Designing an antibody against nitrogen regulation protein NR(I)

A lone tryptophan sits just past the end of a helix on our target, next to an isoleucine and a phenylalanine. The protein is nitrogen regulation protein NR(I) from Holospora, possibly just one domain of it, and the binder is an antibody Fv, numbered sequentially along each chain.

Target sequence: MKCLIVDDDPGLLSVMHHYLCHHLPLNWMVYAAPNGLIARKLLHQHRGAHILITDRHMPGETGISLLQFTSEIWPNTRFILISSDQENLTIVKEDQSYVHFPHQQRLEGKGIFLKKPFSMNTLLESVQKLTTV

Starting design: VH: EVQLVESGGGLVQPGGSLRLSCAASGFTFTDYDIHWVRQAPGKGLEWVGLISPYNGRTIYDPKFQDRATISADNSKNTAYLQMNSLRAEDTAVYYCARLWAPATTYWGQGTLVTVSS VL: DIQMTQSPSSLSASVGDRVTITCRASRDIGYSVNWYQQKPGKAPKVLIYYTDRLKEGVPSRFSGSGSGTDYTLTISSLQPEDFATYYCLQQDNYPLTFGQGTKVEIK

The two are predicted to dock like this:
């Protein structure tokens, strides 16, 4: 199982990465990227990911844009979208390949929205939920 | 429907300044970066820079960094490109765009800036 | 900065011809290449993303390939509506950079 974590907050990124590495089975590969460009490079190198965990708001390539890209290239990727923002999320789709969180749309069958603040145990449970389906 | 509409183009004298606008609609403005791309008449496309509207962070091509300022007003869903010390070679159509994933790639129709005395 | 050297700068072709356009990057760009078509007076339109993925609605006569530094757009059987200028764009690193463009003209 391959898990990629993307967040431009280096403290939170480090904590999530170490927590998941410690609590997931040893045959999981957990990668961390500080931005969307590094995330794309890691996705290419590892031929995708089974789970993509990304912050919604990042400079450069945003979490929403990265999710849309990943879903187009690796459509079986499941995701966790992290945000502190209370604004309505609607799922914007071009077709069935994409799911956005603007208020006119919703996440369908591919991932979990995780509102900040959250515990590392909640993060782990979200990862485990996505892998048992 | 996603729309990006540029405005503020026109005739400007050398050494002058210009502020272009990119009005956005049909999407959550703070979820996407807005890119500026220009094209001189009969020439190729040239990336100028971007803004991340959520936090106001910008990235520029170094050749524009000392005289371009990209900004956003989230209350108006609008991004701006301010260009200073304009020269004849800055004559171009200026586009704003969302560029990353193809399903989310949208271009405005462009606004023409002519720098001439 | 990553330089994208696109070739040829122009070509003349007939309807039905196979057309090949190349972009060479100054360093490995990790498969992060898009291809755009532009007609006079219009904004660019994406054809290919991530080197080889067709945008929905783009005809299957368009294809992309490549890796590392060398990338190719191919039109297998040129149609009248394909006479346009084509650009590659690398999205591997900032600043984002376009190739110089290839104008495809009727012979």
């Amino acid at each position: 199982m391959k898990c990629l974590i993307v967040d431009d907050d280096p403290g939170l990124l480090s904590v999530m990465h170490h927590y998941l590495c410690h609590h997931l089975p040893l045959n999981w590969m957990v990668y961390a990227a500080p931005n969307g460009l590094i995330a794309r490079k890691l996705l290419h190198q590892h031929r995708g990911a089974h789970i993509l965990i990304t912050d919604r708001h990042m400079p450069g390539e945003t979490g929403i844009s990265l999710l849309q890209f990943t879903s187009e290239i690796w459509p079986n990727t499941r995701f966790i979208l992290i945000s502190s923002d209370q604004e309505n999320l609607t799922i914007v789709k071009e077709d069935q390949s994409y799911v956005h969180f603007p208020h006119q749309q919703r996440l369908e069958g591919k991932g979990i929205f995780l509102k900040k603040p959250f515990s590392m145990n909640t993060l782990l449970e979200s990862v485990q939920k996505l892998t048992t389906v | 429907e996603v729309q990006l509409v540029e405005s503020g183009g026109g005739l400007v004298q050398p050494g002058g300044s210009l502020r272009l606008s990119c009005a956005a609609s049909g999407f959550t403005f703070t979820d996407y970066d807005i890119h500026w791309v220009r094209q001189a008449p009969g020439k190729g496309l040239e990336w100028v820079g971007l803004i991340s509207p959520y936090n106001g962070r910008t990235i520029y091509d170094p050749k524009f960094q000392d005289r371009a300022t990209i900004s956003a007003d989230n209350s108006k869903n609008t991004a701006y490109l301010q260009m200073n010390s304009l020269r004849a070679e800055d004559t171009a159509v200026y586009y704003c765009a969302r560029l990353w994933a193809p399903a989310t790639t949208y271009w405005g129709q462009g606004t023409l800036v002519t720098v001439s005395s | 900065d990553i330089q994208m050297t696109q070739s040829p700068s122009s070509l003349s072709a007939s309807v039905g011809d196979r057309v090949t356009i190349t972009c060479r990057a100054s360093r490995d760009i990790g498969y992060s290449v898009n291809w755009y078509q532009q007609k006079p007076g219009k904004a660019p339109k994406v054809l290919i993303y991530y080197t080889d993925r067709l945008k929905e609605g783009v005809p299957s006569r368009f294809s992309g390939s490549g890796s590392g530094t060398d990338y190719t757009l191919t039109i297998s059987s040129l149609q009248p509506e394909d006479f346009a200028t084509y650009y590659c764009l690398q999205q591997d690193n900032y600043p984002l950079t376009f190739g110089q463009g290839t104008k495809v003209e009727i012979k």

Every structure and binding verdict here is a prediction from a modeled interface, with nothing measured. Each variant is built on the best design so far, the incumbent, and compared with it.

1. Heavy Asn55→Ser and Ala101→Ser change two light contacts: Asn55 in CDR-H2 grazes target Pro59, and Ala101 in CDR-H3 brushes target Arg40, Ser65, Gln68 and Phe69. Does predicted binding improve? Result: yes, it improves, and this variant becomes the incumbent. Ser55 still grazes Pro59, while Ser101 hydrogen-bonds to target Glu72. A hydroxyl suits that carboxylate and may help, but neither edit is tested alone.

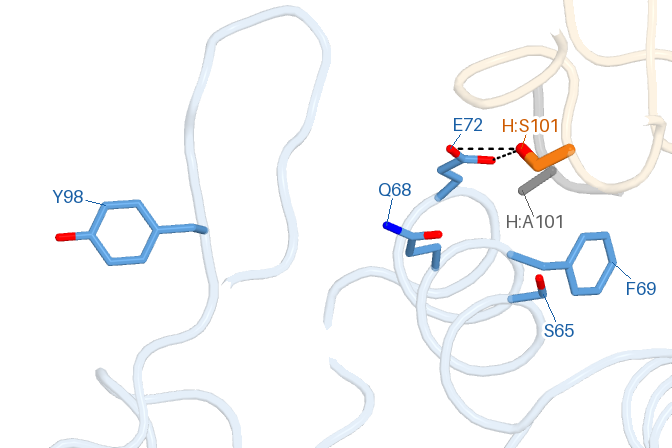
Heavy Ala101→Ser near target Ser65, Gln68, Phe69 and Glu72, with the old side chain gray, the new one orange and target residues blue. Here and below, any dashes link polar atoms that lie close in one sampled model; the text counts only contacts that most of the models share.

2. Heavy Asp33→Trp replaces a CDR-H1 residue resting on target Gly60. Heavy Trp100→Phe replaces a CDR-H3 ring that lies against target Arg40, Glu61 and Ser65 and hydrogen-bonds to Glu61. Is this a step backward? Result: yes, predicted binding worsens sharply, and the incumbent stays. No reliable pose emerges. Tryptophan may crowd the target loop, and phenylalanine lacks the indole's hydrogen-bond donor; either could be responsible.

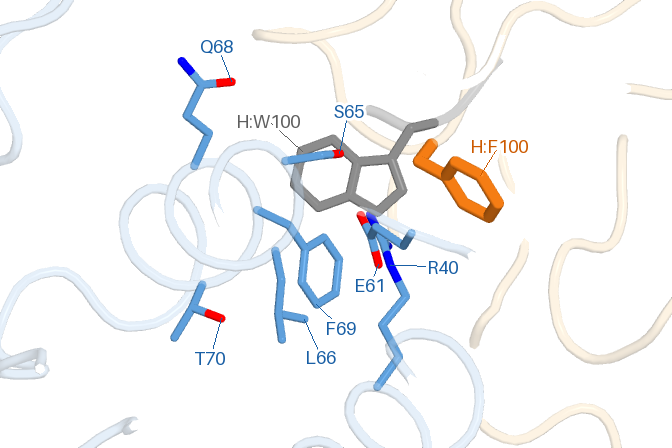
Heavy Trp100→Phe, with target residues including Arg40, Glu61 and Ser65.

3. Light Tyr49→Phe, in the framework, comes with light Arg53→Lys in CDR-L2. Both old residues lean on target Ile73, and Arg53 also hydrogen-bonds to the backbone of target Glu72. Does predicted binding get worse or better? Result: most likely neither, so the incumbent holds. Both replacements keep Ile73 and the backbone bond goes. Phe49 adds packing on Glu72, and heavy Ser101 settles against target Phe69. The tyrosine hydroxyl seems dispensable, at least in this pairing.

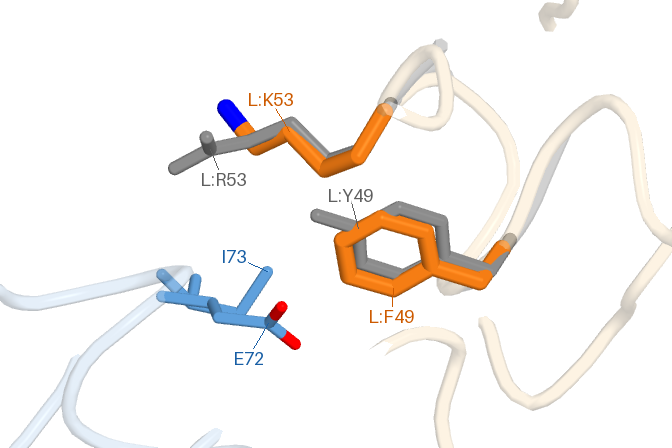
Light Tyr49→Phe and Arg53→Lys beside target Glu72 and Ile73.

4. Light Tyr49→Asn puts a small amide where the ring meets target Ile73. Does it improve on the incumbent? Result: no, predicted binding declines steeply, and the edit is dropped. Asn49 only skims target Glu72 and Ile73. Since phenylalanine is tolerated, the likely need is a broad nonpolar face to cover the isoleucine.

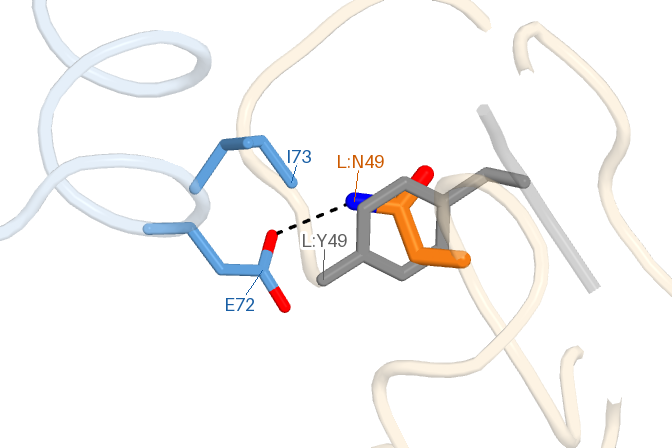
Light Tyr49→Asn beside target Glu72 and Ile73.

5. Heavy Arg57→Val shortens a CDR-H2 side chain that rests on target Pro59. Would that set the binder back? Result: no, it is a predicted step forward, and Val57 joins both serines in the new incumbent. Valine keeps the Pro59 contact, so contacts alone don't explain the gain. A compact hydrocarbon may suit proline's ring better than a flexible, charged chain, particularly with target Arg56 in the same loop.

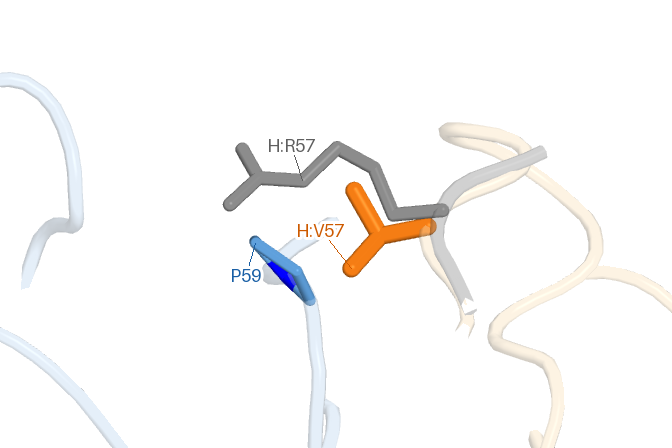
Heavy Arg57→Val next to target Pro59.

6. Heavy Tyr54→Ser removes a CDR-H2 ring lying on target His57. Heavy Ser101→Val replaces a residue that, in this incumbent, only brushes target Arg40, Ser65, Gln68, Phe69 and Glu72. Worse or better? Result: much worse, by prediction, and neither edit is kept. The antibody adopts a different pose, with Ser54 grazing target Gly60, Glu61, Thr62 and Ser65, and Val101 grazing Glu72. Losing the ring on His57 could unseat it, as could a branched residue at heavy 101.

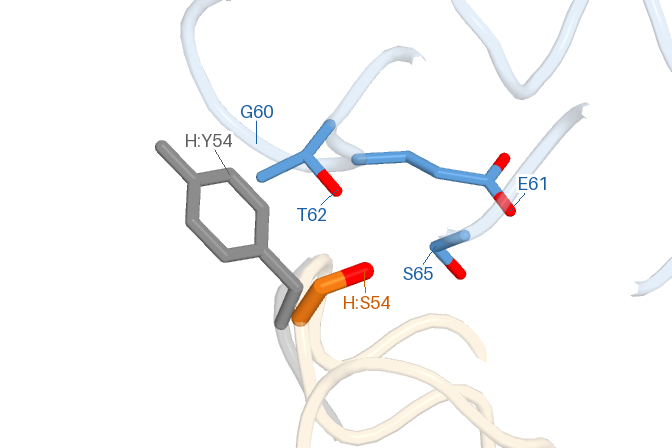
Heavy Tyr54→Ser near target Gly60, Glu61, Thr62 and Ser65, with the old binder laid onto the new pose.

7. Heavy Asp31→Pro, in CDR-H1, is paired with light Asn93→Glu in CDR-L3. Asp31 forms a salt bridge with target Arg56, bonds through its backbone to target Thr62 and packs against target Ile64; Asn93 just reaches target Leu37. Does binding improve in the model? Result: no, predicted binding falls far, and the incumbent stands. There is no trustworthy pose. Proline cannot make the salt bridge and constrains the backbone, making it the likelier culprit, though the glutamate may contribute.

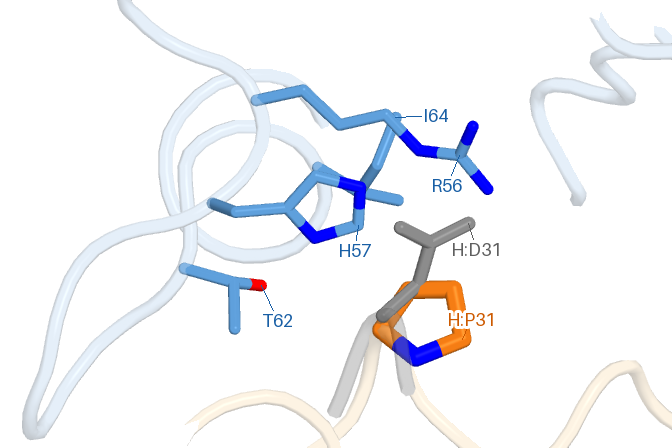
Heavy Asp31→Pro among target Arg56, His57, Thr62 and Ile64.

8. Light Tyr49→Leu and Tyr94→Glu exchange two rings, the first touching target Ile73 and the second, in CDR-L3, touching target Leu37. Is this a step backward? Result: yes, a large predicted one, and both edits are discarded. The model finds no convincing pose. Leucine may cover less than a ring does, and a carboxylate is a poor partner for Leu37, but the effects cannot be separated.

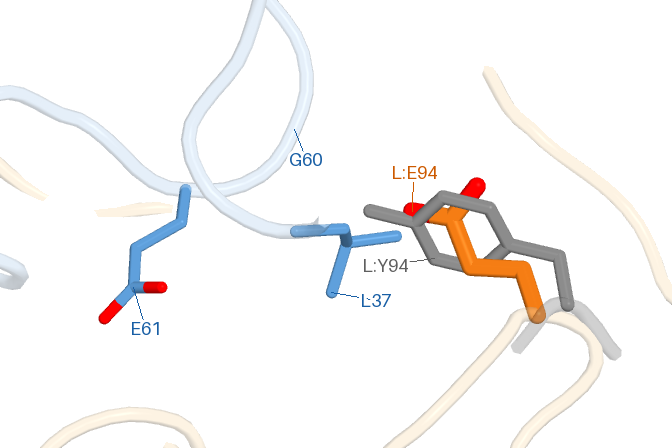
Light Tyr94→Glu near target Leu37, Gly60 and Glu61.

9. Heavy Thr105→Asp adds a charge at a CDR-H3 position with no steady target contact. Does predicted binding get worse or better? Result: most likely neither, and the threonine stays. Aspartate finds no lasting partner either, which probably explains the indifference.

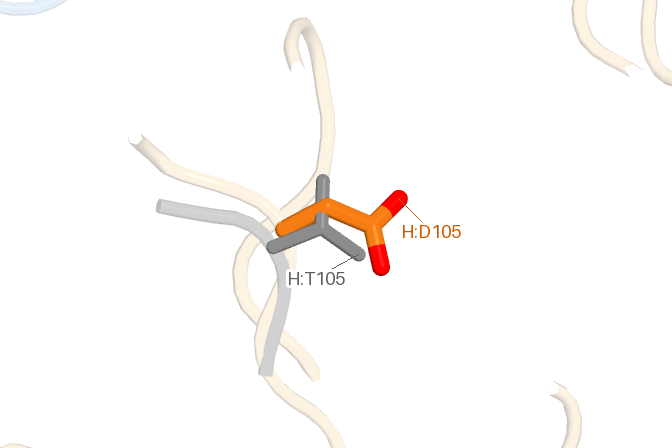
Heavy Thr105→Asp, with no target residue close enough to draw.

10. Heavy Asp33→Trp comes with light Tyr31→Gly in CDR-L1. Asp33 sits against target Gly60 and hydrogen-bonds to the backbone of target Glu61, while Tyr31 leans on target His44. Is binding expected to improve? Result: no, it declines greatly, leaving the incumbent in place. No dependable pose appears. Both variants carrying heavy Trp33 end this way, suggesting too little room by the loop, although each also alters an aromatic contact elsewhere.

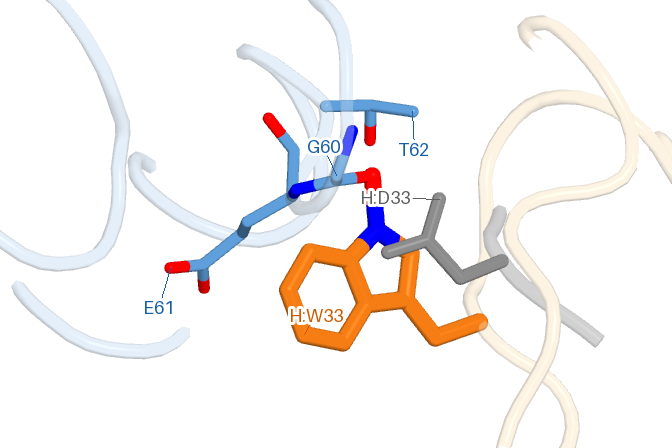
Heavy Asp33→Trp beside target Gly60, Glu61 and Thr62.

11. Heavy Asp31→Glu and Ala103→Gln lengthen two side chains. Asp31 engages target Arg56, Thr62 and Ile64, and Ala103 in CDR-H3 rests on target Glu72. Would this be a setback? Result: yes, predicted binding worsens markedly, and neither edit carries forward. Glu31 keeps the salt bridge and the Thr62 bond and adds a hydrogen bond to target His57, while Gln103 packs on and bonds to Glu72. However, the Ile64 packing disappears, as does heavy Thr28's contact with target Asn88. The longer chains may spoil a close fit, though the contacts hardly explain so large a drop.

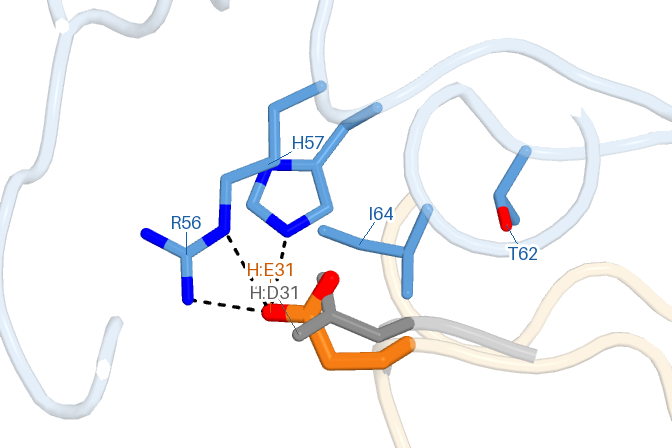
Heavy Asp31→Glu among target Arg56, His57, Thr62 and Ile64.

12. Light Asn93→Gln extends an amide that grazes target Leu37. Worse or better? Result: most likely neither, according to the model, so the incumbent remains. Glutamine grazes the same leucine, and an extra methylene apparently matters little at this fringe.

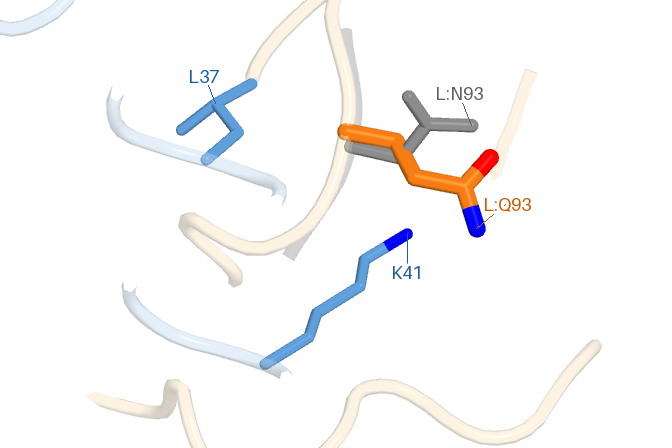
Light Asn93→Gln near target Leu37 and Lys41.

13. Light Tyr50→Asn changes a CDR-L2 residue that hydrogen-bonds to target His44 and packs against it and target Phe69, Ile73 and Trp74. Does predicted binding improve? Result: no, it declines sharply, and the tyrosine is retained. The pose shifts, and Asn50 holds only Ile73. An amide is probably too short and polar to span this largely aromatic pocket.

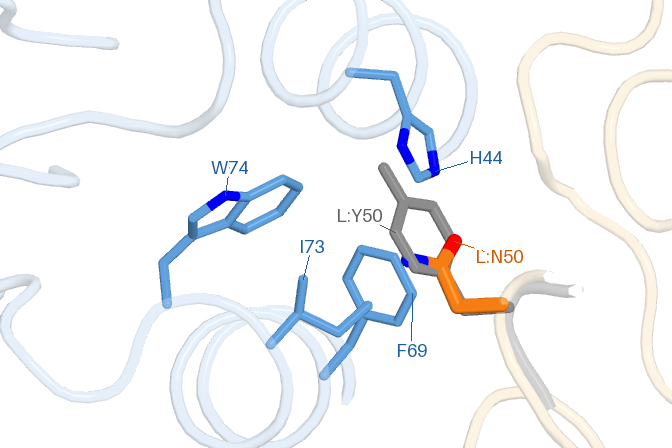
Light Tyr50→Asn with target His44, Phe69, Ile73 and Trp74.

14. Heavy Gly26→Ser adds a side chain at a CDR-H1 position without steady target contact. Is it a step backward? Result: no, the prediction is more like standing still, and glycine stays. Ser26 just brushes target His103, presumably too lightly to matter.

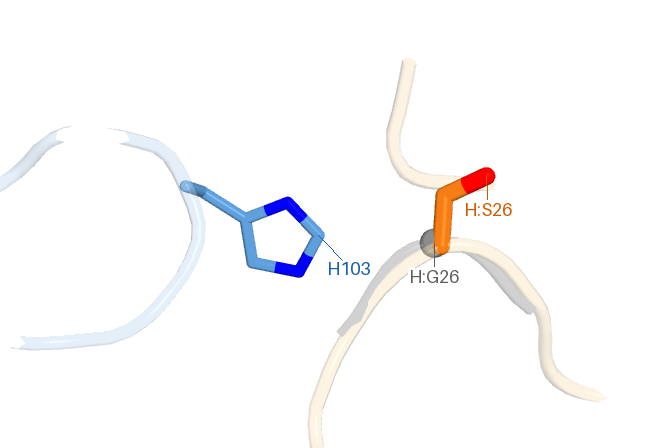
Heavy Gly26→Ser near target His103.

The best design overall is variant 5, carrying heavy Asn55→Ser, Arg57→Val and Ala101→Ser. It has a confidently modeled interface and is predicted to bind better than the start.

Final design: VH: EVQLVESGGGLVQPGGSLRLSCAASGFTFTDYDIHWVRQAPGKGLEWVGLISPYSGVTIYDPKFQDRATISADNSKNTAYLQMNSLRAEDTAVYYCARLWSPATTYWGQGTLVTVSS VL: DIQMTQSPSSLSASVGDRVTITCRASRDIGYSVNWYQQKPGKAPKVLIYYTDRLKEGVPSRFSGSGSGTDYTLTISSLQPEDFATYYCLQQDNYPLTFGQGTKVEIK

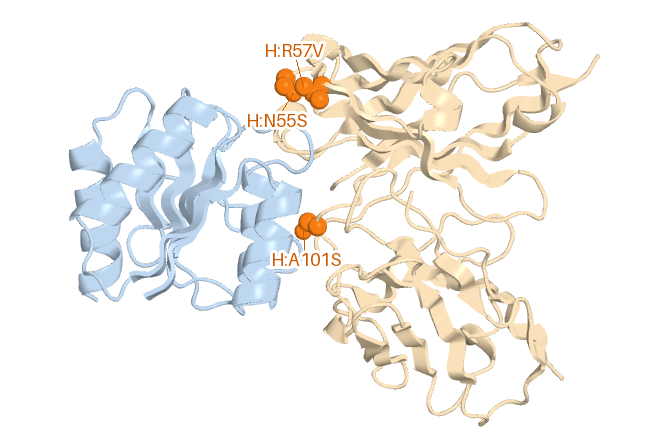
The final complex, with the target pale blue, the binder pale orange and side chains that differ from the start as orange spheres.

So what does this target want? The clearest predictions favor aromatic rings on the light chain: tyrosine at 50, spanning target His44, Phe69, Ile73 and Trp74, and tyrosine or phenylalanine at 49, over Ile73. Asparagine at either position is predicted to cost a great deal. On the heavy chain, they favor compact, nonpolar Val57 against target Pro59, and the pair of serines at 55 and 101.

With less certainty, because the edits come in pairs, they favor keeping heavy Asp31 at target Arg56, short Asp33 against the Gly60 loop and small Ala103 by Glu72. The same goes for the rings of heavy Tyr54 on target His57, heavy Trp100 by Leu37 and Glu61, light Tyr31 on His44 and light Tyr94 on Leu37. Heavy 26, heavy 105 and light 93 accept modest changes with no predicted gain. Overall, the predictions argue against stripping rings from the interface, adding bulk beside the target's loop, or giving up close packing for extra hydrogen bonds.